# Antibody Fv edits against an EF-hand domain-containing protein

Target, an EF-hand domain-containing protein from a Chloroflexota bacterium: MSKTFDELMKVLDEKGKIEDEVAKKIIEEHGALSDEEKKQLASAIKMKKALTESKDDADKKDDGEVGMDDYLAALSVMDSDDASEEDKKKAKEAIEKFESQ

Starting Fv, numbered sequentially along each chain: VH: DVQLQESGPSLVKPSQTLSLTCSVTGDSVRNNGWSWIRKFPGNRLEYMGYVNRRGKTYYNPSLKSRISITRDTSKNQYYLDLNSVTTEDTATYYCANNMLYYWGQGTLVTVSA VL: DIVLTQSPATLSVTPGNSVSLSCRASQSILKNLHWYQQKSHESPRLLIKYAYMRASGIPSRFRGRGRGTRFRLSINSVETEDFGMYFCQQAYQLPFTFGGGTKLEIK

This is the structural model for those sequences.
Amino acid sequence: MSKTFDELMKVLDEKGKIEDEVAKKIIEEHGALSDEEKKQLASAIKMKKALTESKDDADKKDDGEVGMDDYLAALSVMDSDDASEEDKKKAKEAIEKFESQ
Amino acid sequence: DVQLQESGPSLVKPSQTLSLTCSVTGDSVRNNGWSWIRKFPGNRLEYMGYVNRRGKTYYNPSLKSRISITRDTSKNQYYLDLNSVTTEDTATYYCANNMLYYWGQGTLVTVSA
Amino acid sequence: DIVLTQSPATLSVTPGNSVSLSCRASQSILKNLHWYQQKSHESPRLLIKYAYMRASGIPSRFRGRGRGTRFRLSINSVETEDFGMYFCQQAYQLPFTFGGGTKLEIK
Repeated sequence: MSKTFDELMKVLDEKGKIEDEVAKKIIEEHGALSDEEKKQLASAIKMKKALTESKDDADKKDDGEVGMDDYLAALSVMDSDDASEEDKKKAKEAIEKFESQ
Repeated sequence: DVQLQESGPSLVKPSQTLSLTCSVTGDSVRNNGWSWIRKFPGNRLEYMGYVNRRGKTYYNPSLKSRISITRDTSKNQYYLDLNSVTTEDTATYYCANNMLYYWGQGTLVTVSA
Repeated sequence: DIVLTQSPATLSVTPGNSVSLSCRASQSILKNLHWYQQKSHESPRLLIKYAYMRASGIPSRFRGRGRGTRFRLSINSVETEDFGMYFCQQAYQLPFTFGGGTKLEIK
């Protein structure tokens, strides 16, 4: 696992969520996540959200931006056997928007 | 540091409700999520369910309508109720945080006539 | 439910030697696997998070690896306090499930 992944997992484990600015800083400093690392992080965030270990589990964006939580959730949808084609379409759109920001 | 302590009866008769309390120190019950796990004779562990910090619950489908997990934030406690028990519910019961990082010491509950 | 199969059921080792314990999942769980130690009359103690991350206070002789369906816990130079039960647990989906355990005992 890369340094980027280790740092992001540490933040998730300690804080219960990964703030967008923290994620962008870590990625800029240590490089991009691999596809495997993205899937793993998305899975961990999804489980953490279900367990509600953080006080605030909402990503409140009022400007149409896609945050890290939404991006990783979308990656999880793309890997789901149970997701509808409509859900996968929306997930793909979110992935593309986040990656273009 | 977070500490968890189970309490409740050690013997329950079949068809009764098993009721356990987990007392939490070092953290507020309201601020986190909390789970129950049990260990049967023969070392089989079973995840029972949780209550999260928003009060939402999850229950293992194997326990479906028999299980209830609740909390009392003023007492800093959360609870397990398991209805209609049988001898197959004999186990050591553990409380834990939702990540399963911190566990109580466990309490053995025997279900016997 | 995701079934976790641990092997061997019992592992006998002389202190100072190294061992490796296996956990196999019935489907891919990525790296969402935790390892626990449980000694007699104690509660489970978290050793490894997410297949590889040592929990706070866990000695470096404990190392985890694996992904997908195959995972291992290694204990380098086993010490007398390491004897007991070891369980794997998947955190990929609810309900969480546990392996049947490996008993580590003195040879």

Binding was never measured, and every structure and outcome described here was computed by a predictive model.

## CDR-L1, CDR-L2 and CDR-H1

The first candidate, VL asparagine 32 to leucine, showed greatly reduced predicted binding compared with the starting design. VL Asn32, in CDR-L1, had hydrogen-bonded to target Gln40 and Ser43. Leucine is similar in size, but its side chain cannot make either bond, and the candidate could not be placed reliably on the target. The starting design remained the parent, meaning the best design so far, on which each edit was made.

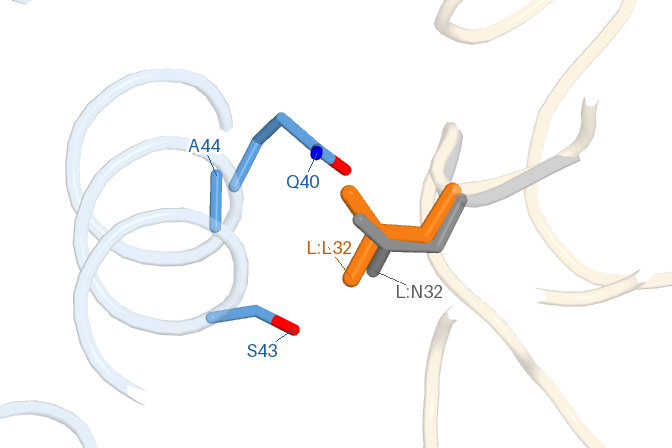
VL asparagine 32 to leucine, overlaid on the parent's pose, with the old side chain in gray, the new one in orange, and target Gln40, Ser43 and Ala44 in blue. Dashes in these pictures mark polar contacts in a single prediction; the text counts only contacts that most of the models share.

With VL asparagine 32 changed to tyrosine, interaction with the target was predicted to be strongly disfavoured. Again no dependable complex emerged, and the edit was dropped. Tyrosine can form hydrogen bonds, but its hydroxyl sits beyond a bulky ring, probably too far out to meet target Gln40 and Ser43 as the short amide had.

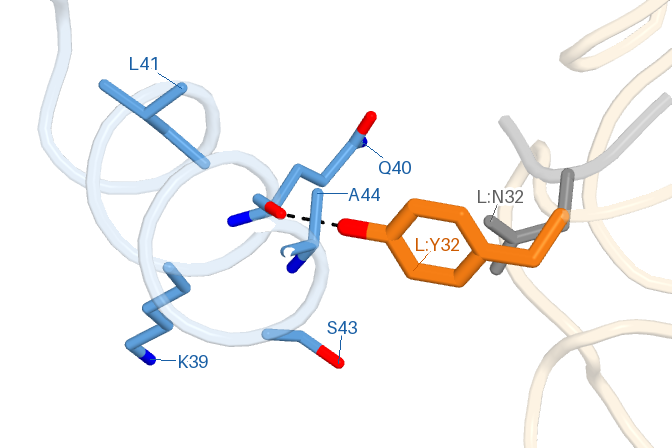
VL asparagine 32 to tyrosine, with target Lys39, Gln40, Leu41, Ser43 and Ala44.

After the edit of VL tyrosine 50 to asparagine, the modelled Fv appeared to bind less tightly than the parent. The CDR-L2 ring had rested against target Met9 and Ala44, whereas asparagine only grazed target Met9 and Gln40. Losing that broad packing surface probably outweighed a new contact between VL Arg67 and target Glu36. The parent was kept.

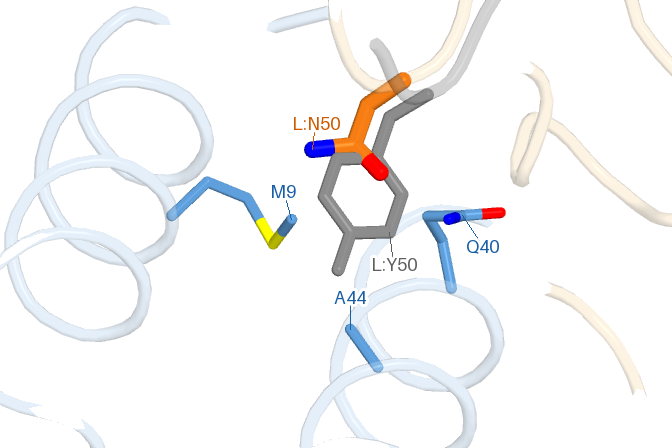
VL tyrosine 50 to asparagine, with target Met9, Gln40 and Ala44.

The predicted effect of VH glycine 33 to arginine was a large loss of binding. VH Gly33, in CDR-H1, had lain just within reach of target Leu51 and Glu53. With arginine there, the binding arrangement was uncertain, which suggested too little room for a long, charged side chain. Glycine stayed.

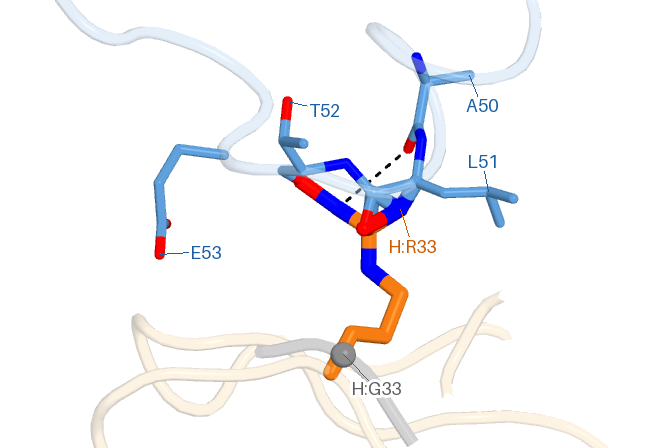
VH glycine 33 to arginine, with target Ala50, Leu51, Thr52 and Glu53.

With VL leucine 30 changed to glutamine, computed binding was weaker than for the parent, and the edit was discarded. The CDR-L1 leucine had leaned on target Gln40. Glutamine kept that contact and reached target Lys39, while VL Lys49 gained packing against target Asp13. These added contacts did not explain the decline.

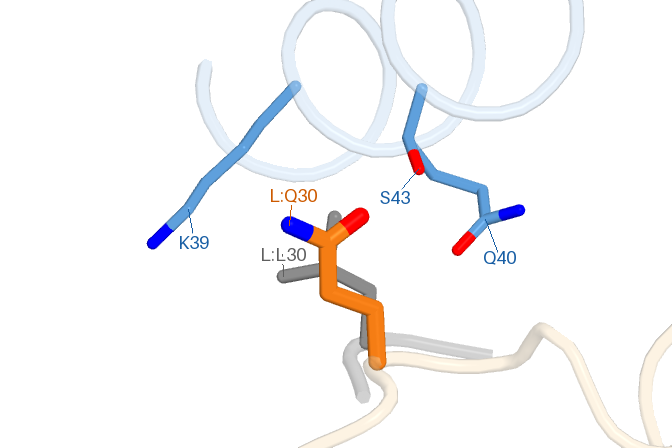
VL leucine 30 to glutamine, with target Lys39, Gln40 and Ser43.

The modelled complex suggested that VL tyrosine 50 to isoleucine loosened binding. Isoleucine still met target Met9 but exchanged target Ala44 for Phe5. Nearby, VL Met53 shifted from target Met9 to Asp6, and elsewhere VL Arg67 gained packing against target Glu36. Hydrophobic character alone seemed insufficient to replace tyrosine, so the parent stood.

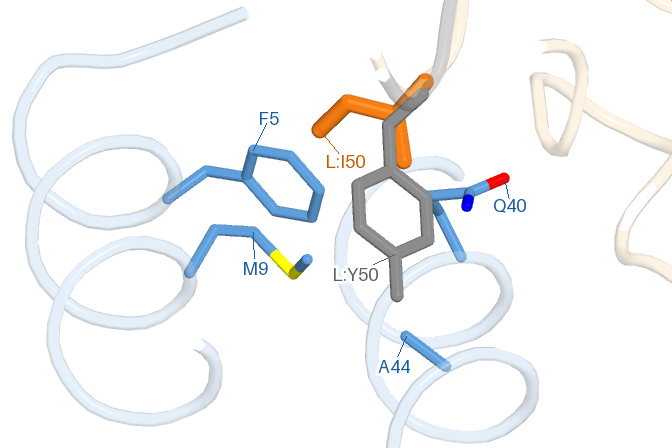
VL tyrosine 50 to isoleucine, with target Phe5, Met9, Gln40 and Ala44.

## CDR-H2 and the edge of CDR-L2

The VH arginine 53 to lysine candidate showed essentially unchanged predicted binding and was not carried forward. The CDR-H2 arginine had hydrogen-bonded to the backbone of target Ser54 and lain against target Lys55, whereas lysine only brushed target Thr52. Gains elsewhere may have compensated: VH Asn52 bonded to the backbone of target Glu53, and VL Arg67 packed against target Glu36.

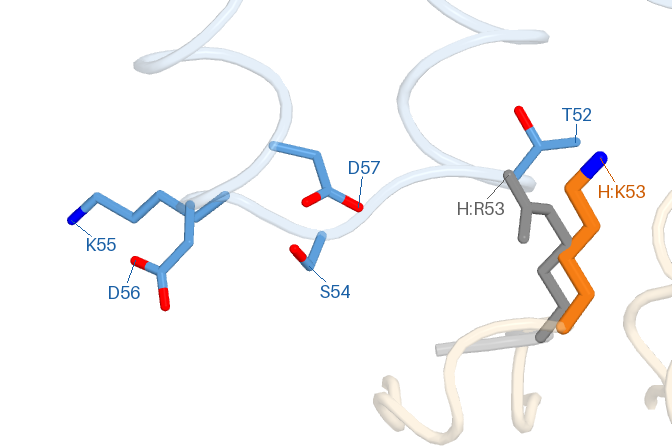
VH arginine 53 to lysine, with target Thr52, Ser54, Lys55, Asp56 and Asp57.

With VL lysine 49 changed to asparagine, interaction with the target was predicted to be largely unaffected. This framework position traded a salt bridge with target Asp13 for a hydrogen bond to the same residue. A neutral polar partner apparently served the carboxylate about as well as a charged one, and the parent kept its lysine.

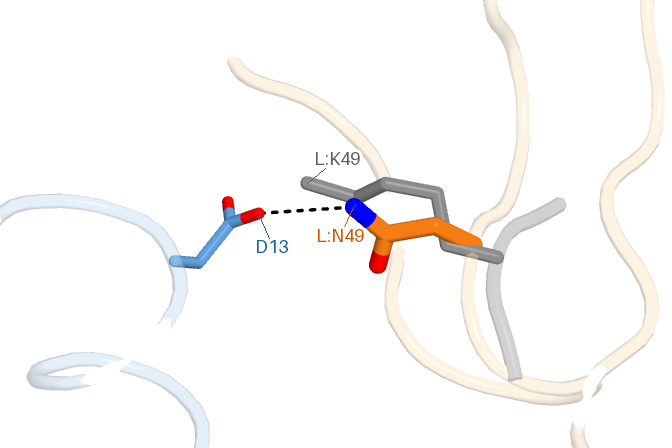
VL lysine 49 to asparagine, with target Asp13.

After the edit of VL tyrosine 50 to phenylalanine, the Fv appeared in the prediction to bind less tightly. Both rings lay against target Met9 and Ala44, so the contacts did not account for the difference. Because only the hydroxyl was removed, that group presumably contributed something, although it had shown no hydrogen bond to the target. Tyrosine was retained.

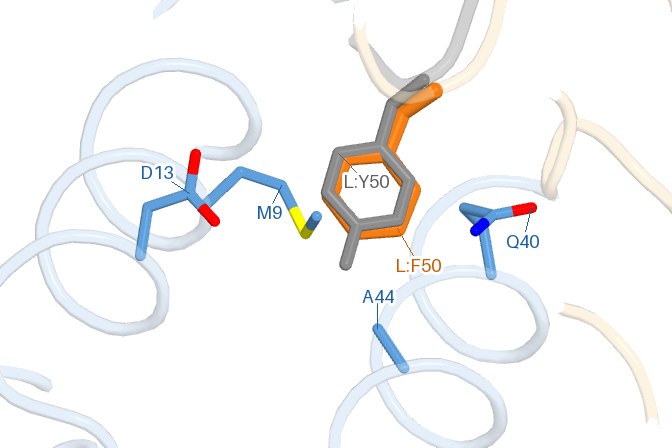
VL tyrosine 50 to phenylalanine, with target Met9, Asp13, Gln40 and Ala44.

## CDR-H1 and CDR-H3

The computed effect of VH asparagine 31 to tryptophan was to improve binding, and this candidate became the parent. Neither side chain made a consistent contact with the target, so direct interactions did not explain the gain. An indirect effect on the shape of CDR-H1 was possible but not demonstrated.

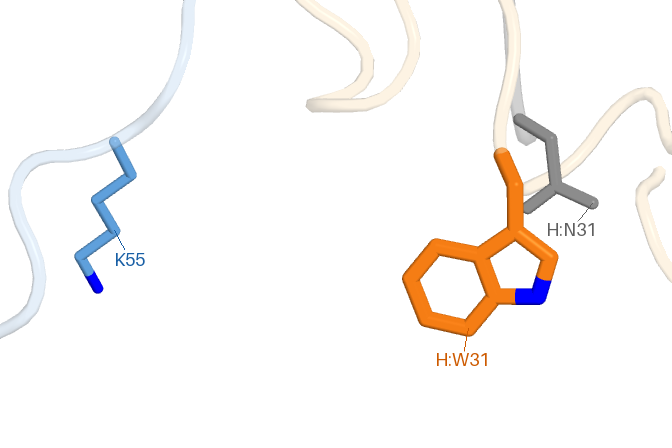
VH asparagine 31 to tryptophan, with target Lys55.

With VH asparagine 98 changed to isoleucine, predicted binding was stronger than for the new parent. The CDR-H3 asparagine had both packed against target Leu51 and hydrogen-bonded to its backbone. Isoleucine kept the packing, VH Met99 also closed on that leucine, and VH Asn52 picked up a bond to its backbone. The gain plausibly came from giving the leucine side chain more hydrophobic surroundings while its backbone still had a polar partner. The edit was carried forward with VH Trp31.

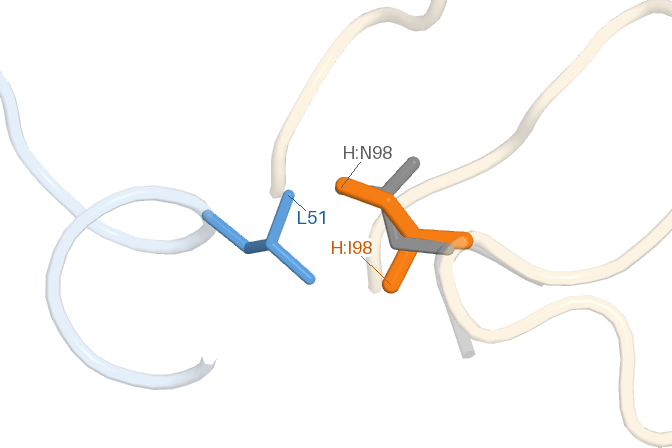
VH asparagine 98 to isoleucine, with target Leu51.

## Across the VL CDRs

The modelled complex suggested that VL lysine 31 to methionine tightened binding. Like the CDR-L1 lysine, methionine touched target Met1 and Gln40 and hydrogen-bonded to the latter through its own backbone, but it also reached target Phe5. An uncharged, flexible side chain probably suited that nonpolar patch better.

Elsewhere, VH Arg54 gained a hydrogen bond to target Ser54, VL Tyr50 met target Asp13, and VL Met53 met target Lys10. Packing was lost between VL Arg67 and target Glu36, and between VL Leu94 and target Met47. The edit joined the two VH edits in the parent.

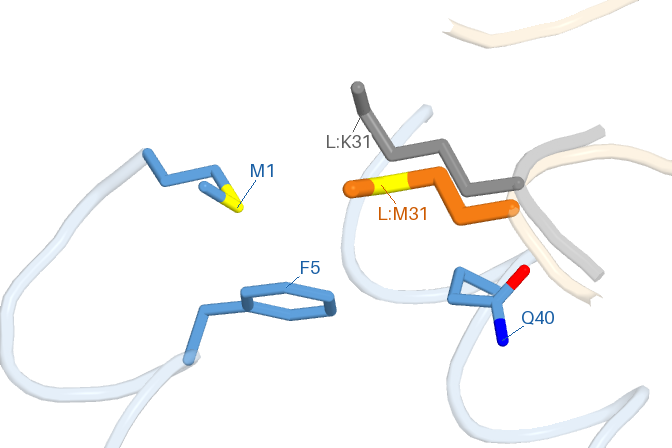
VL lysine 31 to methionine, with target Met1, Phe5 and Gln40.

The VL asparagine 32 to valine candidate showed sharply reduced predicted binding and was set aside. Its position on the target could not be modelled with confidence. Valine is small, so excess length was an unlikely cause. More probably, its branched, nonpolar side chain could not replace the hydrogen bonds to target Gln40 and Ser43.

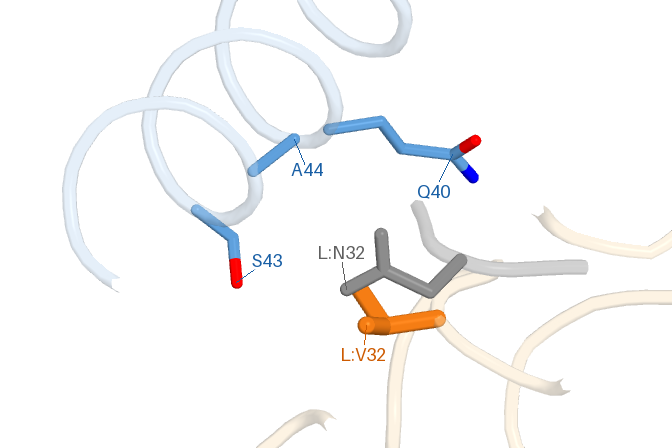
VL asparagine 32 to valine, with target Gln40, Ser43 and Ala44.

With VL phenylalanine 96 changed to tyrosine, interaction was predicted to be about the same, and the parent was kept. The CDR-L3 ring had touched target Met47 and Leu51, but tyrosine met only Met47. VH Tyr50 gained a bond to the backbone of target Ala50, and VL Leu94 regained target Met47. Meanwhile, VH Arg54 lost its hydrogen bond to target Ser54, VH Met99 left target Leu51, and VL Tyr50 left target Ala44. These changes may have cancelled out.

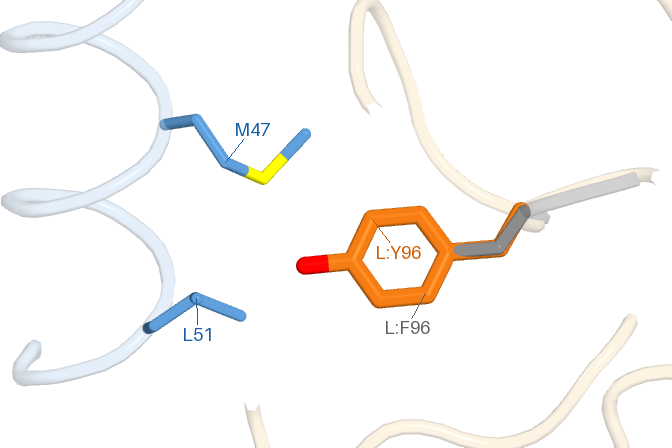
VL phenylalanine 96 to tyrosine, with target Met47 and Leu51.

When VL asparagine 32 to tyrosine was tried on the updated parent, the modelled Fv appeared to bind far less tightly. No reliable complex was found, and the edit was dropped. The accumulated edits had apparently not relieved the dependence on a compact polar partner for target Gln40 and Ser43.

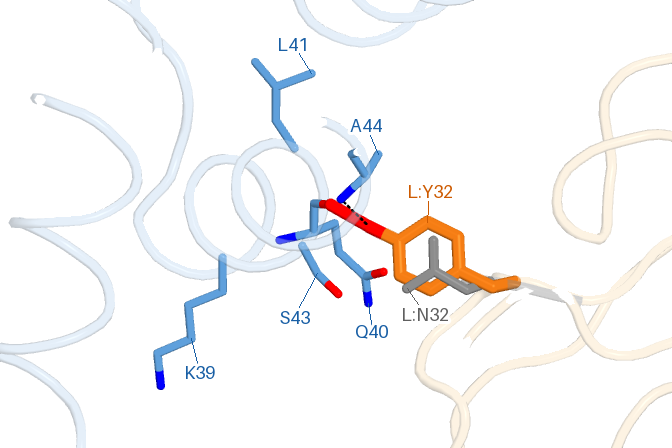
VL asparagine 32 to tyrosine, with target Lys39, Gln40, Leu41, Ser43 and Ala44.

The predicted effect of VL methionine 53 to glutamine was to reduce binding. The CDR-L2 methionine had lain against target Met9 and Lys10, whereas glutamine only skimmed Met9, probably because its amide suited that surface poorly. VL Leu30, Met31 and Lys49 also lost packing with target Lys39, Phe5 and Asp13, respectively, although VH Tyr50 bonded to the backbone of target Ala50 and VL Leu94 met target Met47. Methionine stayed.

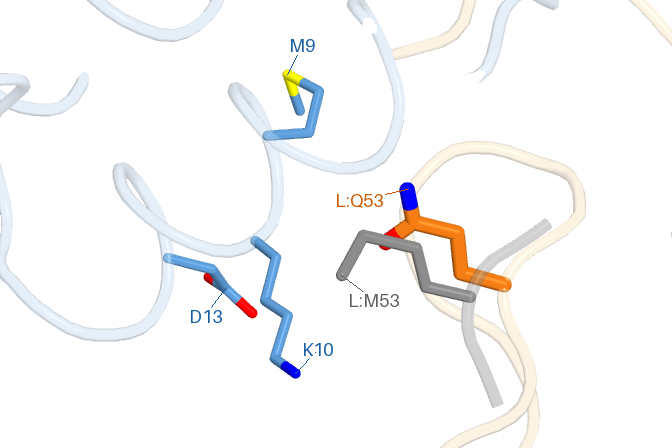
VL methionine 53 to glutamine, with target Met9, Lys10 and Asp13.

## The whole interface

The best design combined VH asparagine 31 to tryptophan, VH asparagine 98 to isoleucine and VL lysine 31 to methionine. It was predicted to bind far better than the starting Fv, with a confidently modelled interface.

Final Fv: VH: DVQLQESGPSLVKPSQTLSLTCSVTGDSVRWNGWSWIRKFPGNRLEYMGYVNRRGKTYYNPSLKSRISITRDTSKNQYYLDLNSVTTEDTATYYCANIMLYYWGQGTLVTVSA VL: DIVLTQSPATLSVTPGNSVSLSCRASQSILMNLHWYQQKSHESPRLLIKYAYMRASGIPSRFRGRGRGTRFRLSINSVETEDFGMYFCQQAYQLPFTFGGGTKLEIK

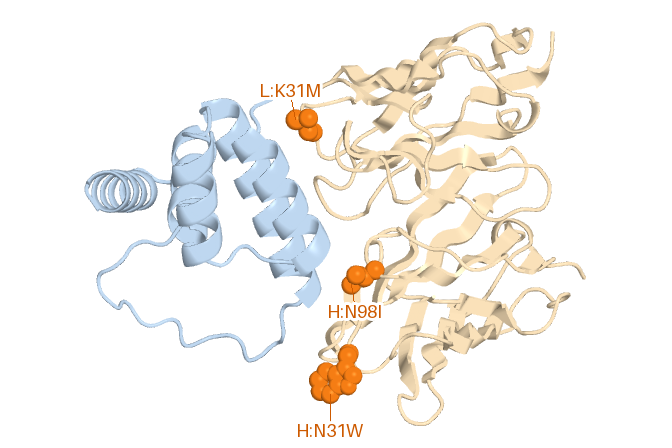
The final complex, with the target in pale blue, the Fv in pale orange and the edited side chains as orange spheres.

The predictions favoured a short amide at VL 32 to bond with target Gln40 and Ser43, and tyrosine at VL 50 against target Met9 and Ala44. Elsewhere they preferred nonpolar side chains: VL Leu30 by target Gln40, VL Met31 on target Met1 and Phe5, VL Met53 on target Met9, and VH Ile98 on target Leu51. Tryptophan was favoured at VH 31 for reasons that remained unclear.

In the final model, VH Arg54, VH Lys56, VL Lys49 and VL Arg67 formed salt bridges with target Asp57, Glu53, Asp13 and Glu36, respectively, though a neutral amide served about as well at VL 49. Conservative edits were tolerated at VH 53 and VL 96. The predictions argued against replacing VL Tyr50 or placing glutamine at VL 30 or 53, and most strongly against nonpolar or bulky residues at VL 32 and arginine in place of VH Gly33.